The binder, a nanobody, covered a lysine-rich helical surface and an adjoining loop on the molecular chaperone DnaJ from Sulfurospirillum. All structures and outcomes described here were computed, and none was measured in a laboratory.

Target sequence: MTYNEFEKAVEVMQLCTKVTQENLKARYKELSKLYHPDMPTGDAKKFDELAHAYRLLKTYMQEYKFSFTKEEFSEQHPTILNMEDWLSGRG

Starting binder: QVQLVETGGGLVQAGGSLRLSCATSGFTLDILYMGWYRQAPGKERELVASIWDDGSTNYADSVKGRFTISRDNAKNTISLEMNSLKPDDTAVYYCNIRDYDYPGESNWGQGTQVTVSS

Computed backbone of the complex, before any changes:
Amino acid sequence: MTYNEFEKAVEVMQLCTKVTQENLKARYKELSKLYHPDMPTGDAKKFDELAHAYRLLKTYMQEYKFSFTKEEFSEQHPTILNMEDWLSGRG
Amino acid sequence: QVQLVETGGGLVQAGGSLRLSCATSGFTLDILYMGWYRQAPGKERELVASIWDDGSTNYADSVKGRFTISRDNAKNTISLEMNSLKPDDTAVYYCNIRDYDYPGESNWGQGTQVTVSS
């Protein structure tokens, strides 16, 4: 999979920057109902393009190689504002 | 690998009823959409009725009020209840399934013949 293919798939799926596999699946269903050829808003080309994009991104997520580092862990667990430091910093 | 098997077709008099069933074989799929289509000789295949995983349905105008699609999620099957059948309903009926596991693949069965005599 090339970066152009990846970028196109993200654009087709109209994704936010951070999504779970469950979010991706829900987006696919939402757009599938919009584009299905038998619906009033249907478009066979967009429907096929959507299915292809979903397959690419689903595979990307299934084959993702996690880095088990402090940096990646911290990225997934952003710190809530530290109220204790804010209050103590008044000194 | 999904295998689709349509059953319930046959010869029926006008005004009669039939119930078609479509079952998957192999393994359980996370199904997005299931639909019944029909094709009469010399015509293109057309949608008859469809049902999405949230239970929403669509019907062709020619069958509204006469046909009912339903889904049994526990058995992974769909049914098409056909009442007040007309000779114009004569066709081979196919089921089609789209799923979340193999997006982009369209699965069709071999079809079941429905013949409505006047």
């Amino acid at each position: 999979m090339t970066y152009n293919e990846f970028e196109k798939a993200v654009e087709v799926m109209q994704l936010c920057t951070k999504v779970t596999q469950e979010n991706l699946k829900a987006r696919y269903k939402e757009l599938s109902k919009l584009y299905h050829p038998d619906m009033p808003t249907g478009d066979a080309k967009k429907f096929d393009e959507l299915a292809h994009a979903y397959r690419l991104l689903k595979t990307y997520m299934q084959e993702y190689k996690f880095s088990f580092t402090k940096e990646e862990f911290s990225e997934q667990h952003p710190t809530i504002l530290n109220m204790e430091d804010w209050l103590s910093g008044r000194g | 690998q999904v295998q689709l098997v349509e059953t319930g077709g046959g010869l029926v008099q006008a005004g009669g009823s039939l119930r078609l069933s479509c079952a998957t074989s192999g393994f359980t799929l996370d199904i997005l959409y299931m639909g019944w289509y029909r094709q009469a000789p010399g015509k293109e295949r057309e949608l008859v009725a469809s049902i999405w995983d949230d239970g929403s349905t669509n019907y062709a105008d020619s069958v509204k009020g006469r046909f009912t699609i339903s889904r049994d999620n526990a058995k992974n099957t769909i049914s098409l209840e056909m009442n007040s059948l007309k000779p114009d309903d004569t066709a081979v009926y196919y089921c089609n399934i789209r799923d979340y596991d193999y997006p982009g693949e369209s699965n069709w069965g071999q079809g079941t013949q429905v013949t409505v005599s006047s």

Numbering is sequential along each chain, not by an antibody scheme. The target's helices presented K25, K29, K33, R55 and K58 alongside the aromatic Y28, F47 and Y54, while its loop supplied H36, D38 and M39. All mutations were in the binder, and each variant was made from the running best, initially the starting design.

Against the target, D to F at position 54 with N to D at position 58, both in CDR2, made for a much worse predicted binder. Binder D54 had formed a salt bridge with target K33, which phenylalanine cannot do, while binder N58 had only grazed target M39. The variant could not be placed reliably on the target.

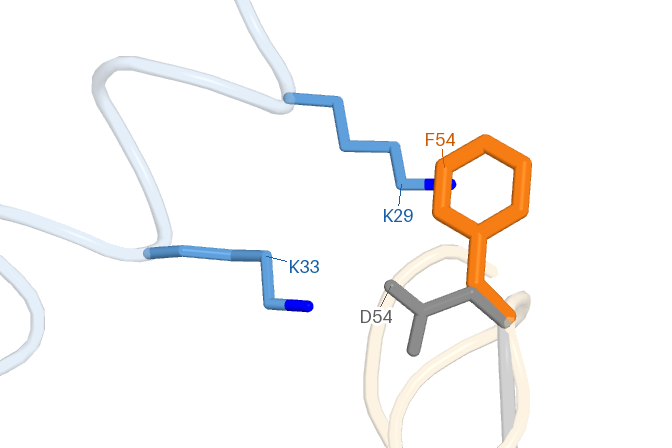
D to F at position 54, overlaid on the earlier pose near target K29 and K33, with the old side chain gray, the new one orange and target residues blue. Throughout, dashed lines are the polar contacts of just the one model drawn; the description keeps to bonds found in a majority of the models.

The variant with L to V at position 32, Y to A at position 33 and N to S at position 58 fell far below the running best in predicted binding. In CDR1, L32 had rested on target Y28 and K29, and Y33 on target H36. The smaller side chains may have left these surfaces uncovered, but no dependable pose emerged.

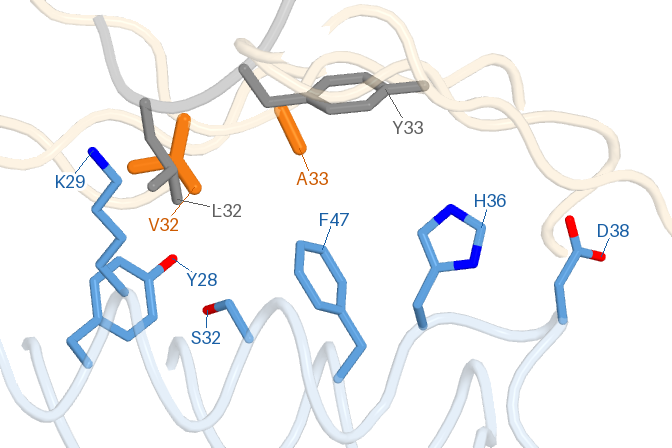
L to V at position 32 and Y to A at position 33, with target Y28, K29 and H36.

With D to L at position 54 alone, the binder was predicted to bind far more loosely, and its placement became uncertain. Leucine, like phenylalanine, offers no charge to target K33, which suggested that the salt bridge mattered.

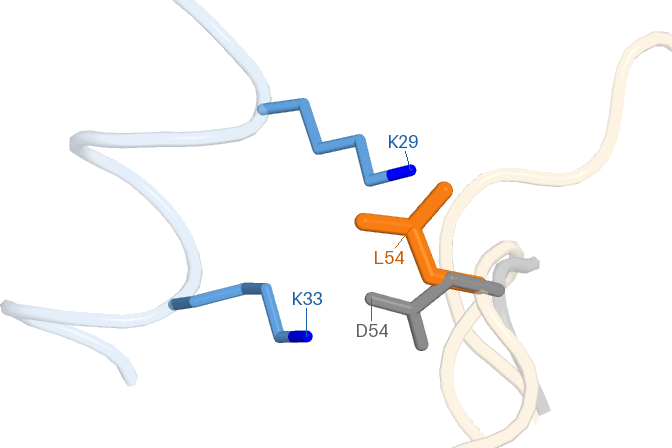
D to L at position 54, overlaid on the earlier pose near target K29 and K33.

Once L to I at position 32, N to M at position 58 and Y to M at position 100 were introduced, the modelled interaction weakened. Y100 in CDR3 had lain against target K25, Y28 and K29, with a backbone hydrogen bond to target K58. Methionine lacks its broad ring, but without a trustworthy pose the cause remained open.

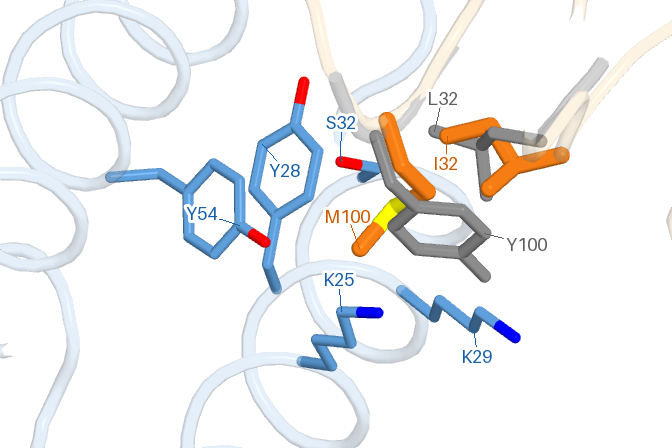
Y to M at position 100 and L to I at position 32, with target K25, Y28, K29 and Y54.

For D to W at position 53 with P to W at position 103, the predicted effect on binding was strongly unfavorable. Binder D53 had paired with target K29, and P103 had nestled against target Y28, Y54 and R55. No convincing complex resulted, possibly because tryptophan was too bulky at one or both sites.

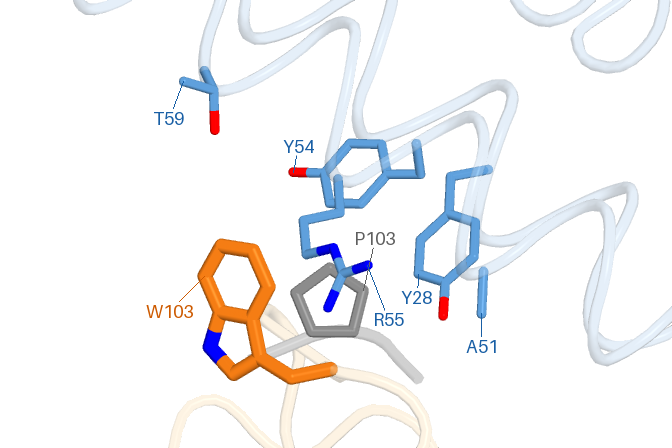
P to W at position 103, with target Y28, A51, Y54 and R55.

For Y to H at position 33, D to N at position 54 and Y to T at position 100, the computed verdict was also strongly unfavorable. The variant gave up two tyrosine rings and the charge facing target K33 at once, and its orientation on the target was unresolved.

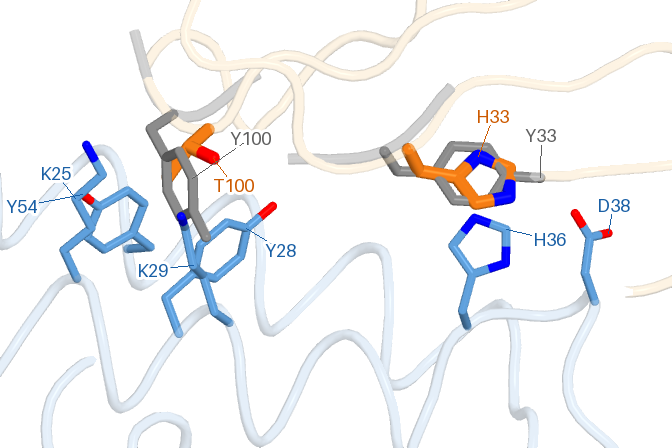
Y to T at position 100 and Y to H at position 33, with target K25, Y28, H36 and D38.

Against the target, Y to Q at position 33 with R to E at position 98 made for a better predicted binder. Q33 only brushed target H36 and D38, while E98 in CDR3 kept the arginine's contact with target F47. Elsewhere, binder W52 reached target M39, and binder D54 and D101 gained salt bridges to target K29 and K58, respectively. A more negative binder may have suited this basic surface, although the two mutations were not tested separately. This variant became the running best.

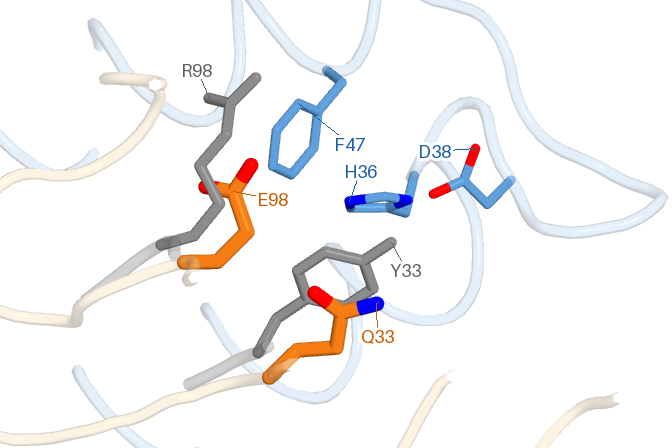
Y to Q at position 33 and R to E at position 98, with target H36, D38 and F47.

The variant with D to S at position 53, S to E at position 56 and Y to R at position 102 outperformed the running best in predicted binding. E56 turned a hydrogen bond with target K33 into a salt bridge, a plausible source of the gain. S53 gave up the salt bridge to target K29, which binder D54 still engaged, and position 102 made no lasting contact before or after. Binder E98 gained a hydrogen bond to target H36, while Y100 shifted from target K29 to Y54 and lost its backbone bond to target K58. All three mutations were carried forward.

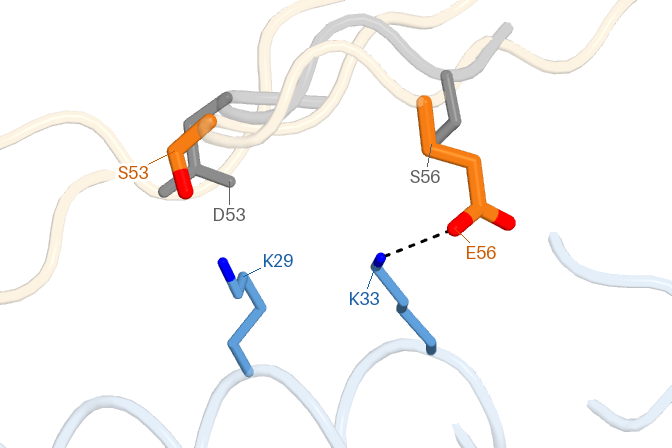
S to E at position 56 and D to S at position 53, with target K29 and K33.

With L to V at position 32 and P to Y at position 103, the binder was expected to bind far more loosely. P103 had sat among target Y28, A51, Y54 and R55, its backbone hydrogen-bonded to R55. Tyrosine may have crowded this site, or valine may have fallen short of target Y28 and K29, but no reliable structure distinguished the two.

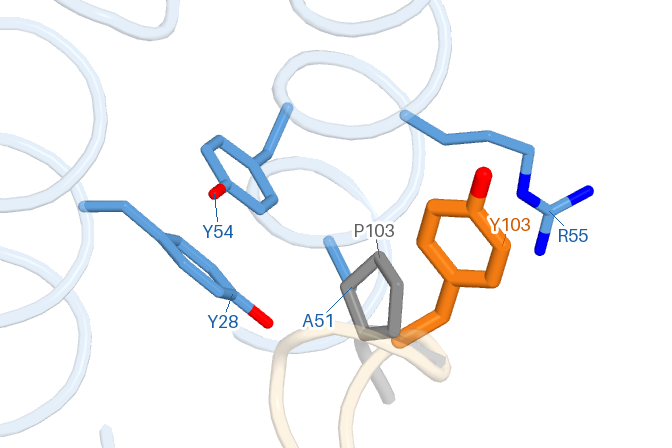
P to Y at position 103, with target Y28, A51, Y54 and R55.

Once Y to K at position 100, P to M at position 103 and G to T at position 104 were introduced, the predicted interaction weakened sharply, leaving no well-defined pose. Lysine put positive charge where tyrosine had met target K25. Replacing P103 and G104, which had skimmed target Y28, F47 and A51, may also have reshaped CDR3.

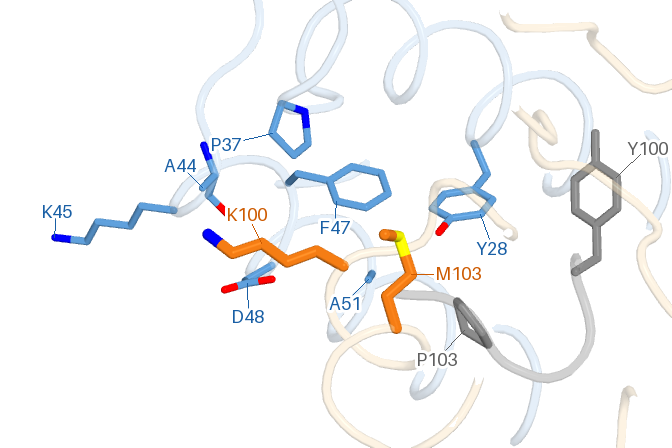
Y to K at position 100 and P to M at position 103, overlaid on the earlier pose, with target Y28, F47 and A51.

For L to W at position 32 with P to D at position 103, the computed effect on binding was strongly unfavorable, and the binder found no clear placement. Both original residues had touched target Y28. A large ring and a carboxylate were perhaps poor substitutes for compact nonpolar side chains there, even with target R55 nearby.

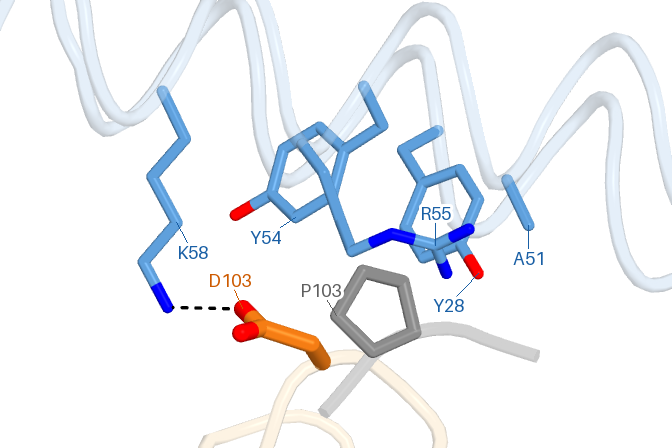
P to D at position 103, with target Y28, Y54, R55 and K58.

For Q to Y at position 33, the predicted binding verdict was favorable. Glutamine had only grazed target H36, whereas the restored tyrosine covered target H36, D38 and M39 and hydrogen-bonded to D38. A ring with a polar tip appeared to suit this loop, which also suggested that the earlier gain had come from E98 rather than Q33. This variant became the running best.

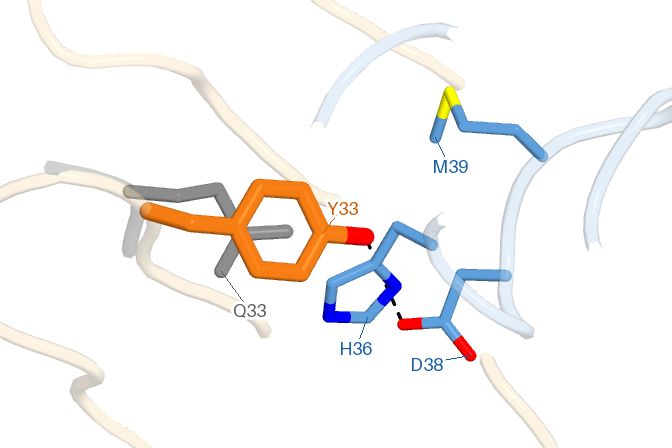
Q to Y at position 33, with target H36, D38 and M39.

Against the target, D to S at position 30, L to I at position 32 and N to Q at position 58 made for a worse predicted binder. I32 and Q58 kept their predecessors' contacts, but S30 in CDR1 lost the salt bridge to target K25, and binder D54 lost its bridge to target K29. These losses probably outweighed new contacts from binder E98 to target F47 and from the D101 backbone to target K58.

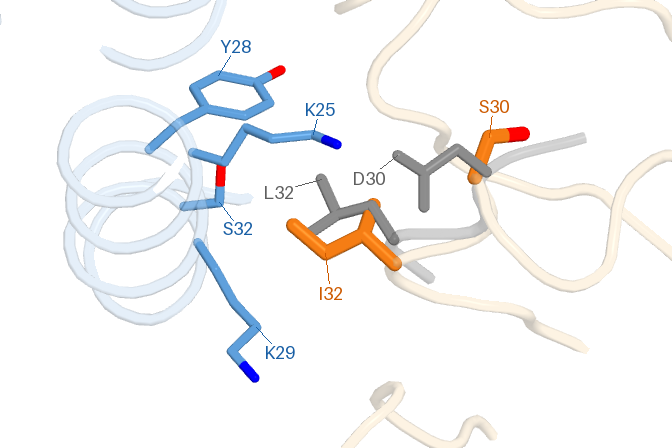
L to I at position 32 and D to S at position 30, with target K25, Y28 and K29.

The variant with L to R at position 32, Y to L at position 33 and E to L at position 98 fell far short of the running best in predicted binding. It brought positive charge toward target K29 and removed the groups that had hydrogen-bonded to target D38 and H36. Any of these could explain why it could not be docked with confidence.

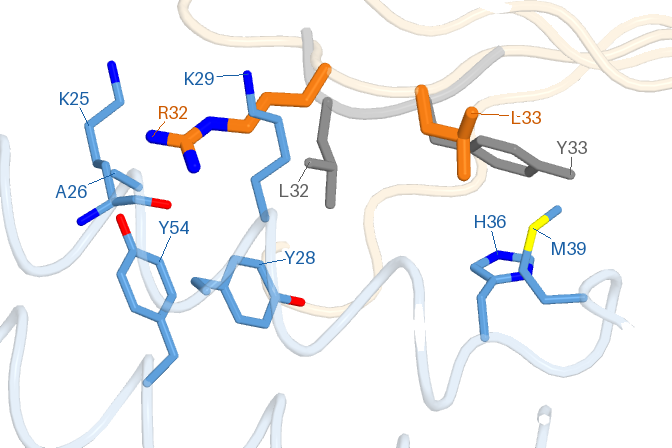
L to R at position 32 and Y to L at position 33, overlaid on the earlier pose, with target Y28, K29, H36 and M39.

With N to Q at position 58, Y to D at position 100 and P to T at position 103, the binder was predicted to bind far more loosely. Q58 still met target M39, but D100 only skimmed target Y54 and K58, and T103 only target R55. Both positions lost their packing on target Y28 and their backbone hydrogen bonds, and binder D54 lost its bridge to target K29. Added negative charge apparently could not replace close packing.

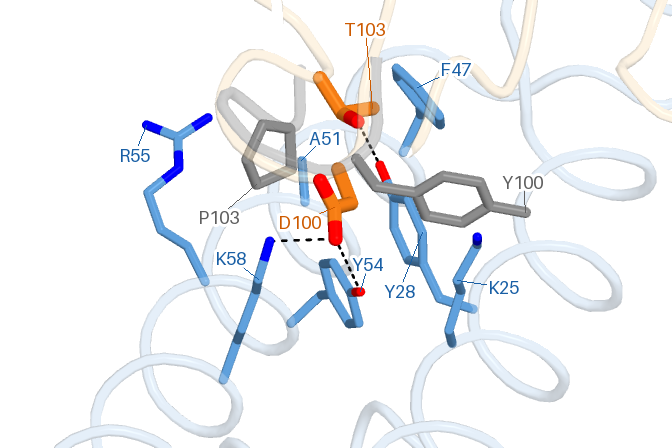
Y to D at position 100 and P to T at position 103, with target Y28, Y54, R55 and K58.

Once Y to L at position 100 was introduced alone, the modelled interaction weakened. Leucine kept the contacts with target K25 and Y28 and the backbone bond to target K58, but exchanged target Y54 for K29. Binder L32 gained contact with target S32, while binder D54 lost its bridge to target K29. Nonpolar bulk thus seemed only a partial substitute for the tyrosine ring.

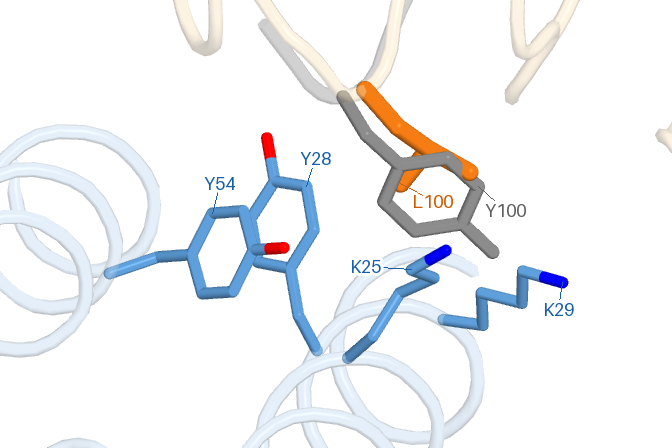
Y to L at position 100, with target K25, Y28, K29 and Y54.

For D to M at position 30, Y to R at position 33 and Y to H at position 100, the predicted effect on binding was strongly unfavorable. R33 stayed on target H36 and formed a salt bridge with target D38, but lost target M39. M30 could not pair with target K25, and H100 retained only its contact with that lysine. The new salt bridge evidently did not offset these losses.

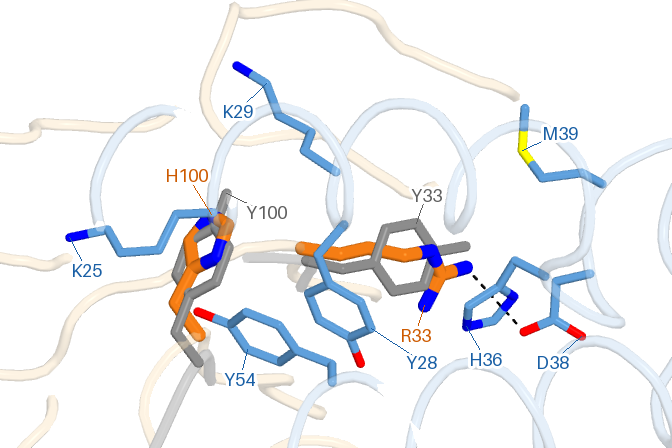
Y to H at position 100 and Y to R at position 33, with target K25, Y28, H36 and D38.

The best design overall was the variant that restored Y33. It had a confidently modelled interface and far better predicted binding than the start, from which it differed by D to S at position 53, S to E at position 56, R to E at position 98 and Y to R at position 102.

Final binder: QVQLVETGGGLVQAGGSLRLSCATSGFTLDILYMGWYRQAPGKERELVASIWSDGETNYADSVKGRFTISRDNAKNTISLEMNSLKPDDTAVYYCNIEDYDRPGESNWGQGTQVTVSS

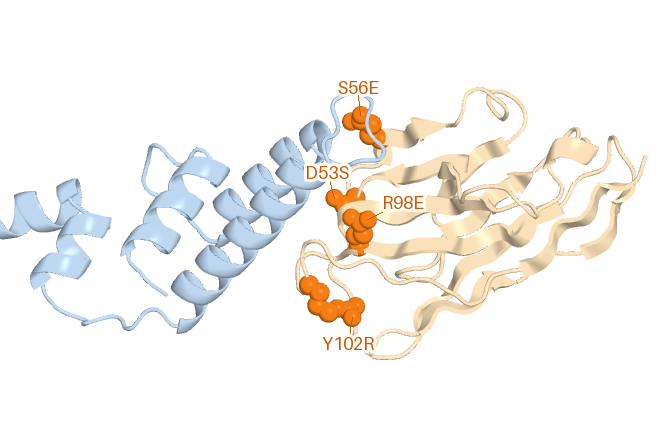
The whole final complex, with the target pale blue, the binder pale orange and side chains that differ from the start as orange spheres.

The predictions favored acidic binder residues facing the target's lysines: D30 at K25, D54 at K29 and K33, E56 at K33, and D101 at K58. Around target Y28 and Y54, they favored leucine at binder position 32, tyrosine at 100 and proline at 103. At the target's loop, they favored tyrosine at binder position 33 and glutamate at 98, supported by the untested CDR2 residue W52 and framework residues Y37 and L47. They disfavored removing the charge at binder position 54 or replacing Y100, even with leucine. Variants that altered binder D30, L32 or P103 also fared worse, although these positions were only changed alongside others.